Designing a minibinder against a bacterial DUF6924 domain-containing protein

Target sequence: MPVSTLPQTLNSLVLRTDFSDDAAWHAVCAASSAPSPEGFAAGLSFVSELRFAGLTIEEVMALAGSPRRSFVFVVDGVTVRDSEMPILVIDLLREPGRWFRVVPARMWSVENNLSLANMDFANFADNVDPDGTFRGFG

Starting binder sequence: MKIEIIIRHYKLKSKKNPYLLEPLVKVDGFPKAFAFVSDKKFDKKTEREKVKEAVKKAIKLYEEELKQ

The site on the target, a DUF6924 domain-containing protein, combines helices and loops. One target loop presents Glu38, Gly39 and Phe40. A largely helical stretch supplies Trp108, Asn112, Asn113, Leu116 and Asn123, with Asn118, Met119 and Asn127 in adjoining loops, and Phe137 and Gly138 end the sequence. The 68-residue binder meets this surface with its strands, its loops and a helix.

All structures here are computer models, and every effect on binding is predicted from them rather than measured. Each design is made from the best one so far, called the incumbent, and compared with it.

Problem 1. The binder's loop residue Phe34 rests against target Asn118. What does F34L do?

Solution. Predicted affinity is about the same, and the starting design remains the incumbent. Leu34 touches target Leu116 as well as Asn118, so the aromatic ring seems dispensable.

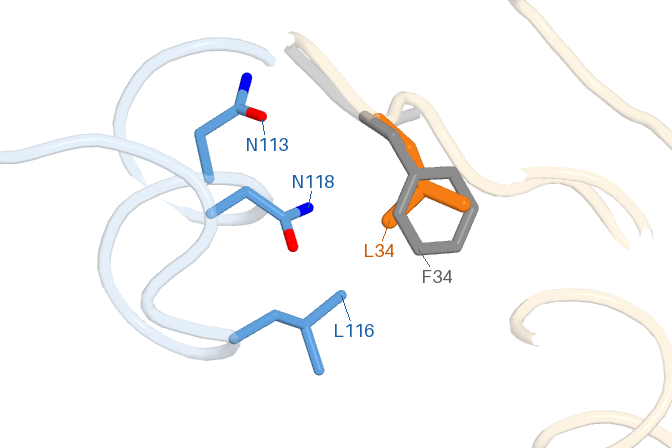
F34L beside target Asn113, Leu116 and Asn118, with the old side chain in gray, the new one in orange and target residues in blue. Each close-up shows one of several predicted models, with close polar atoms joined by dashes; the text counts only contacts that most of the models share.

Problem 2. Pro31, in a binder loop, lies against target Gly39 and Phe40. How does P31F fare?

Solution. The substitution is predicted to impair binding and is dropped. The binder can no longer be placed reliably, so its new contacts are unknown. A bulky ring may not fit so near the target loop.

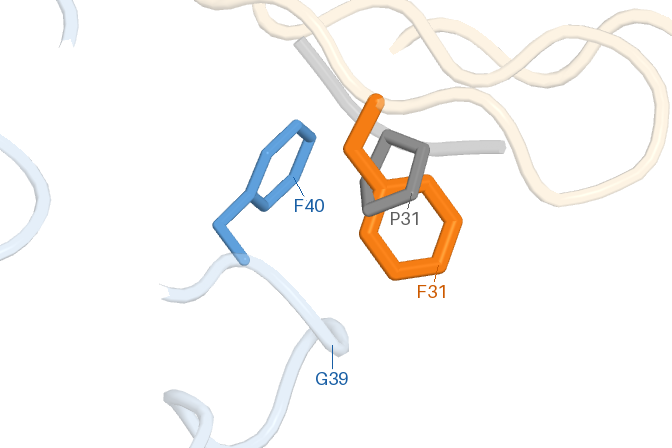
P31F with target Gly39 and Phe40.

Problem 3. Binder Ala35, a loop residue, makes a backbone hydrogen bond to target Asn113 and touches Met119. What follows from A35Q?

Solution. Predicted affinity is lower, so alanine stays. No dependable model of the complex emerges. A backbone hydrogen bond holds the chains close, which probably leaves little room for a longer side chain.

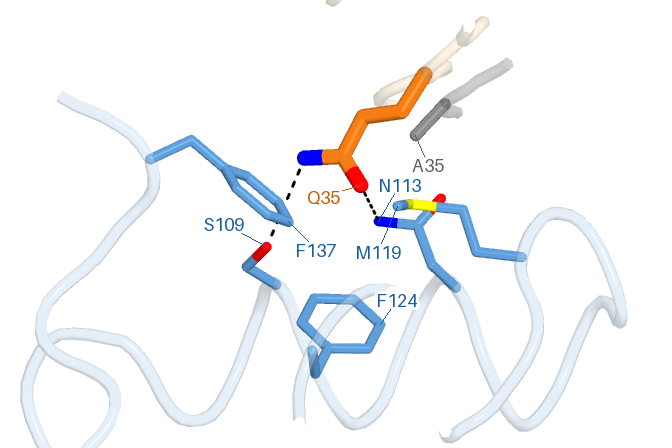
A35Q among target Ser109, Asn113, Met119, Phe124 and Phe137.

Problem 4. Leu12 sits in a binder loop against target Asn127 and Phe137. What happens with L12N, which is similar in size but polar?

Solution. The modelled interface is about as good as before, and the incumbent stands. Asn12 hydrogen-bonds to target Asn127 in place of leucine's packing. Binder Ser14 loses its backbone hydrogen bond to that residue, and binder Leu20 loses contact with target Met119. The gain and losses may roughly cancel.

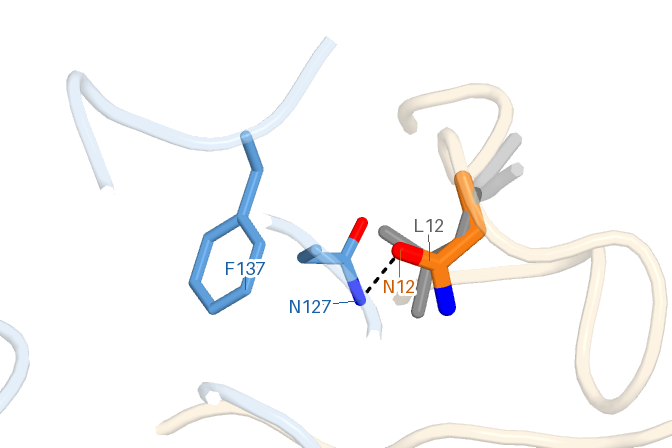
L12N with target Asn127 and Phe137.

Problem 5. F34I puts a beta-branched side chain where the binder's Phe34 meets target Asn118. Does it matter?

Solution. Predicted binding hardly changes, and the substitution is not kept. Ile34 still contacts target Asn118, suggesting that several hydrophobic side chains serve equally in this version of the loop.

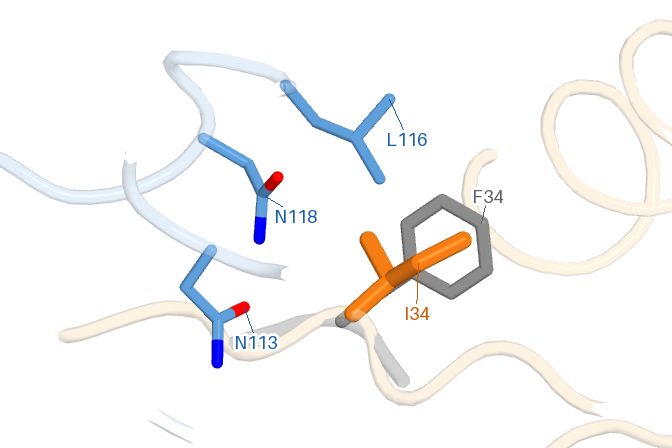
F34I near target Asn113, Leu116 and Asn118.

Problem 6. Glu22, on the binder's second strand, only grazes target Trp108, Ser109 and Phe137. What is the effect of E22N?

Solution. It is expected to hurt, and glutamate is retained. The binder's placement becomes uncertain, which such faint original contacts do not explain. Glutamate's charge or length may help support the binder's own structure.

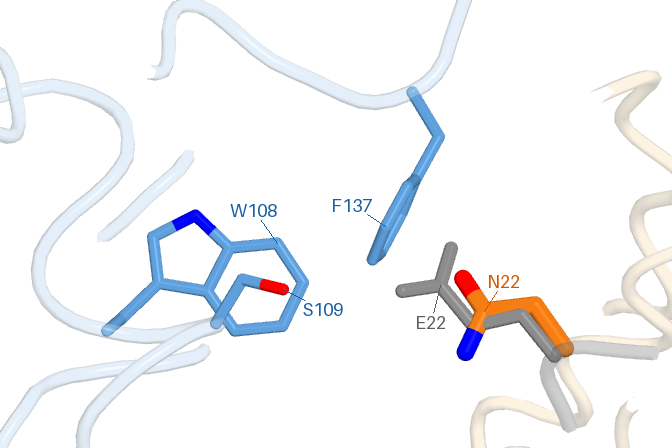
E22N with target Trp108, Ser109 and Phe137.

Problem 7. A35E brings a negative charge to the binder position that bonds to target Asn113 through the backbone and touches Met119. How does the design respond?

Solution. The modelled interface deteriorates, and the incumbent is unchanged. As with glutamine, there is no trustworthy bound arrangement. Since both neutral and charged versions do poorly, size is the likelier common cause.

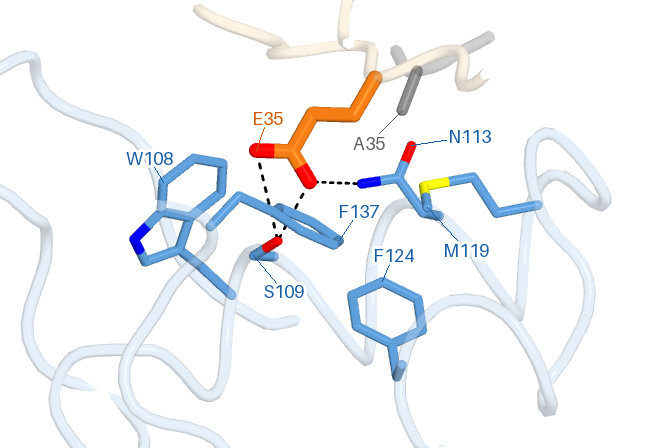
A35E amid target residues including Trp108, Asn113, Met119 and Phe137.

Problem 8. Tyr10, on the binder's first strand, leans on target Phe137 and Gly138. What does Y10R bring?

Solution. Predicted affinity is lower, so tyrosine remains. The model cannot settle where the binder sits. A flexible, charged arginine is probably a poor substitute for an aromatic ring beside the target's phenylalanine.

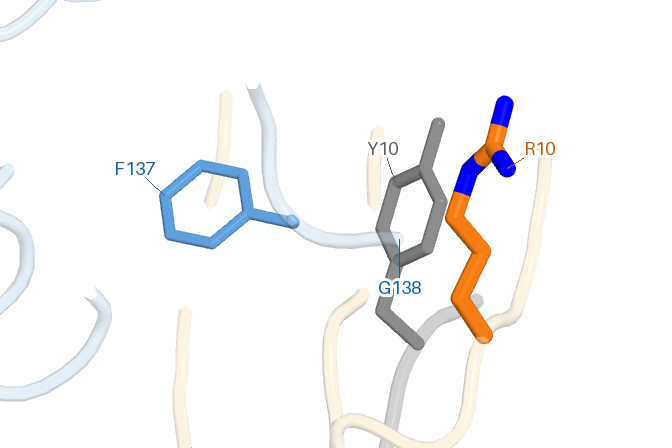
Y10R beside target Phe137 and Gly138.

Problem 9. Leu20, on the binder's second strand, contacts target Met119 and Phe137. What comes of the larger hydrophobic side chain in L20F?

Solution. This design is predicted to bind less well and is set aside. Its contacts cannot be assigned with confidence. The chemistry suits a nonpolar patch, so the ring's bulk or shape may be the trouble.

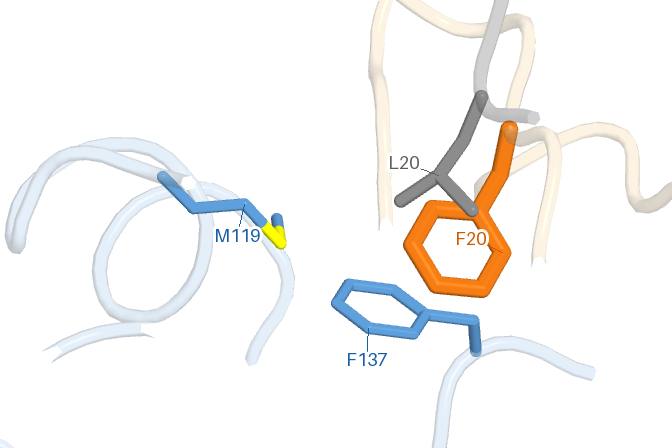
L20F with target Met119 and Phe137.

Problem 10. P31G removes the binder proline that lies against target Gly39 and Phe40. What is the result?

Solution. The modelled interface improves, and this design becomes the incumbent. Gly31 only brushes target Phe40 and Asn112. Binder Ala33, however, gains a backbone hydrogen bond to target Asn112, while binder Phe34 leaves target Asn118. Glycine's freedom probably lets the loop adopt a shape that neither proline nor phenylalanine favors.

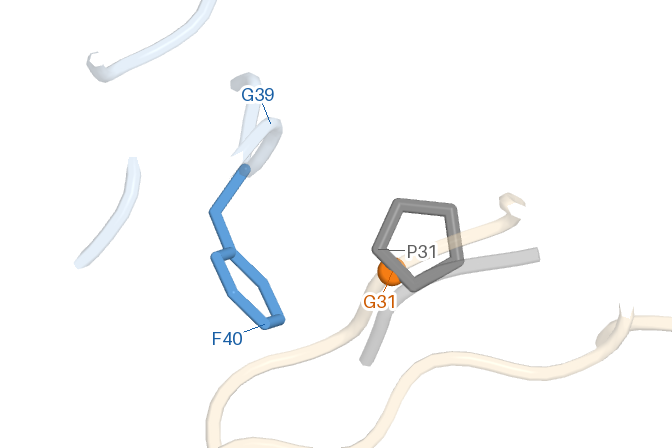
P31G beside target Gly39 and Phe40.

Problem 11. Next to the new glycine, binder Lys32 makes only glancing contact with target Phe40, Glu111 and Asn112. What does K32G do?

Solution. It is predicted to impair binding, so lysine stays. The complex is no longer modelled reliably. Consecutive glycines may leave the loop too mobile, or lysine may contribute more than its light contacts suggest.

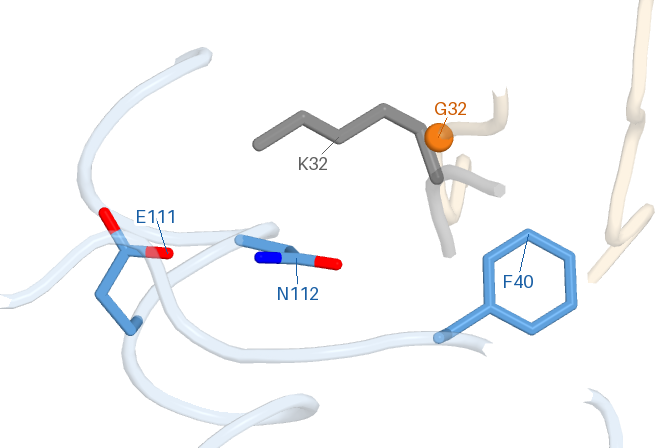
K32G with target Phe40, Glu111 and Asn112.

Problem 12. Lys26, on the binder's second strand, hydrogen-bonds to the backbone of target Glu38 and lies against Phe40. How does the charge reversal K26E fare?

Solution. Predicted affinity is far lower, and the substitution is discarded. No convincing placement is found. Glutamate cannot donate lysine's hydrogen bond, and its charge probably repels target Glu38.

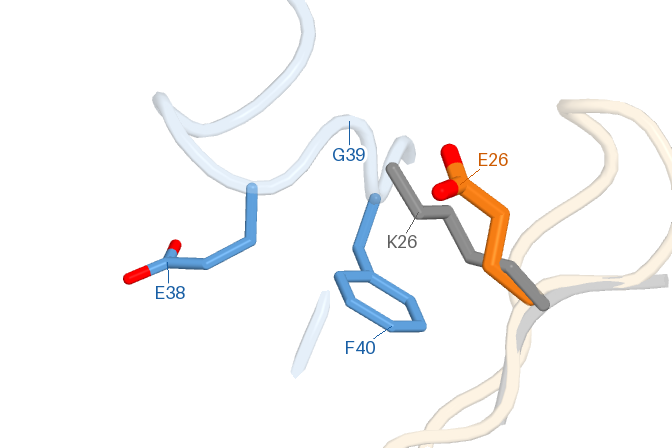
K26E beside target Glu38, Gly39 and Phe40.

Problem 13. In the incumbent carrying P31G, binder Phe34 rests on target Leu116. What does F34L do in this setting?

Solution. Predicted affinity is much higher, making P31G/F34L the incumbent. Leu34 contacts target Asn118, and binder Lys32 now settles against target Asn112 and Leu116. The same substitution was neutral with proline at position 31, so its value depends on the glycine. Perhaps the smaller side chain lets the more flexible loop lie closer to the target helix.

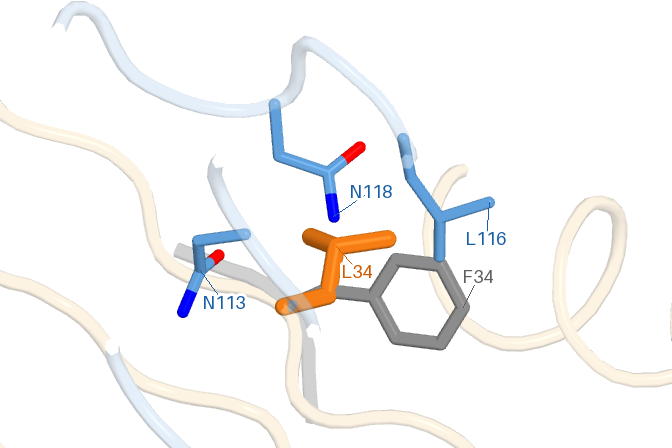
F34L in the Gly31 binder, with target Asn113, Leu116 and Asn118.

Problem 14. Binder Leu12 still touches target Asn127 and Phe137. What happens when L12I moves the branch in its side chain?

Solution. The substitution is expected to help, and L12I/P31G/F34L takes over as incumbent. Ile12 contacts target Asn123 and Phe137. Binder Lys13 gains packing against target Asn127, as does binder Val37 against target Met119. In exchange, binder Lys13 loses a salt bridge to target Asp129, binder Ser14 its backbone hydrogen bond to target Asn127, and binder Leu34 its contact with target Asn118. The new packing apparently outweighs these losses.

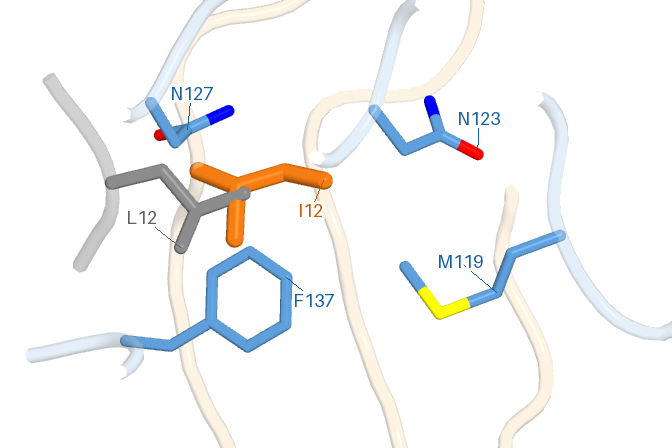
L12I among target Met119, Asn123, Asn127 and Phe137.

Problem 15. Leu24, on the binder's second strand, sits against the aromatic target residues Phe40 and Trp108. What is the effect of adding another ring with L24F?

Solution. The modelled interface deteriorates sharply, so leucine is kept. Phe24 reaches the same partners, but binder Arg8 no longer packs against target Glu38. The larger ring may push the neighboring surfaces out of their close fit.

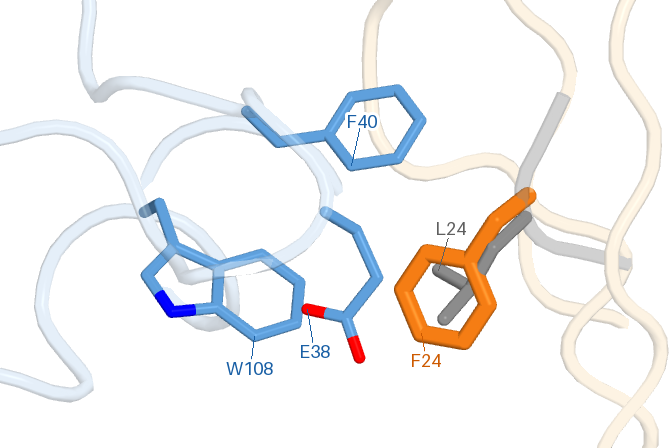
L24F with target Glu38, Phe40 and Trp108.

Problem 16. Binder Lys32 now lies along target Asn112 and Leu116. K32M keeps a long side chain without the charge. How does it compare?

Solution. Predicted affinity is lower, and the incumbent holds. Met32 touches the same residues, so contacts alone do not explain the result. Both glycine and methionine remove a positive charge near target Glu111, which may be the shared cost.

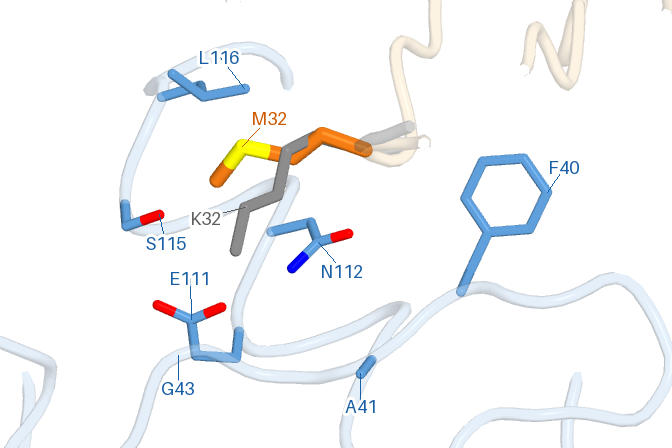
K32M amid target residues including Phe40, Glu111, Asn112 and Leu116.

Problem 17. L24V shortens the binder side chain that meets target Phe40 and Trp108. What follows?

Solution. It is expected to hurt badly and is not carried forward. Val24 touches target Glu38 and Phe40 but not Trp108, and binder Lys26 loses its packing against target Phe40. With valine apparently too short and phenylalanine too bulky, this position seems to need leucine's particular shape.

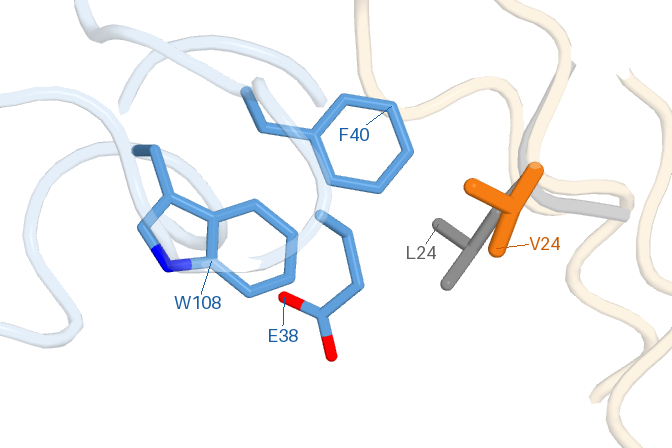
L24V beside target Glu38, Phe40 and Trp108.

Problem 18. Binder Ala35 retains its backbone hydrogen bond to target Asn113 and its contact with Met119. What does the aromatic substitution A35Y do?

Solution. It is predicted to impair binding, and alanine stays. Tyr35 keeps the backbone bond, adds a hydrogen bond to target Ser109 and presses against target Asn113, Met119 and Phe137. Binder Leu24 and Leu34 gain contacts with target Glu38 and Asn118, respectively, while binder Ile12 and Val37 lose theirs with target Asn123 and Met119. As with glutamine and glutamate, bulk probably disturbs the surrounding fit, and added contacts do not compensate.

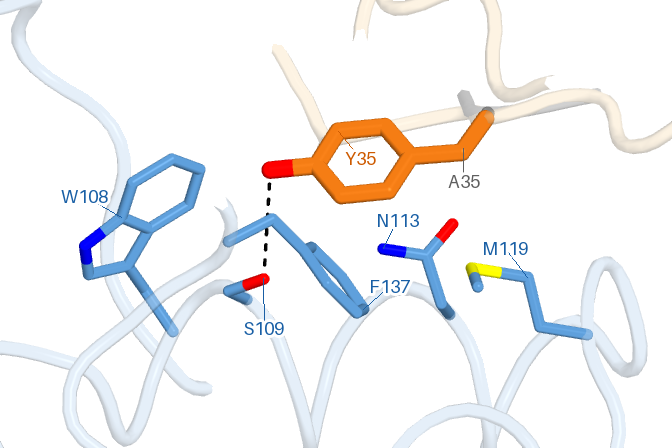
A35Y among target Trp108, Ser109, Asn113, Met119 and Phe137.

The best design overall is L12I/P31G/F34L. Its predicted affinity is far higher than that of the starting binder, and its interface is modelled with confidence.

Final binder sequence: MKIEIIIRHYKIKSKKNPYLLEPLVKVDGFGKALAFVSDKKFDKKTEREKVKEAVKKAIKLYEEELKQ

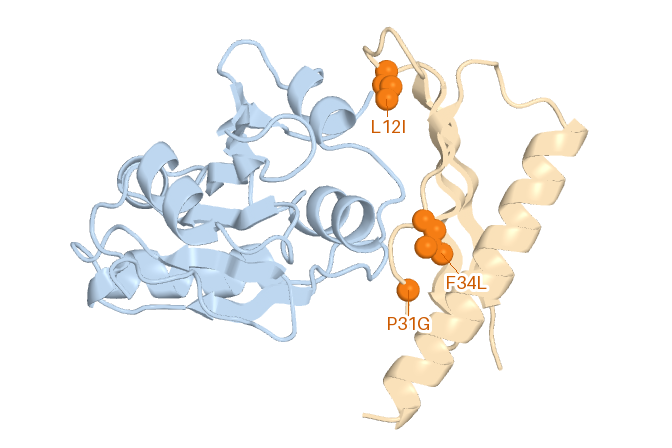
The final complex, with the target in pale blue, the binder in pale orange and the side chains changed by L12I/P31G/F34L as orange spheres.

Along the target's Asn112 to Met119 stretch, the predictions favor a binder loop that can form backbone hydrogen bonds, from Ala33 to target Asn112 and Asn118 and from Ala35 to target Asn113. That loop does best with Gly31 and Leu34 together, a long, positive Lys32 and a small Ala35. Binder Leu61 also contacts target Leu116, though it was never varied.

Near the target's Glu38 loop, they favor positive charge and precise packing: binder Lys26 bonds to the target backbone, the untested binder Arg8 forms a salt bridge with target Glu38, and binder Leu24 fits against target Phe40 and Trp108. Around target Phe137, they favor an aromatic Tyr10, a beta-branched Ile12 and a medium-sized Leu20 on the binder, with the last joining binder Val37 against target Met119.

The predictions argue against extra bulk at binder positions 20, 24, 31 and 35, against shortening Leu24 or putting arginine at position 10, and against losing the positive charge at 26 or 32. Even a lightly contacting residue such as binder Glu22 is better kept than changed to asparagine.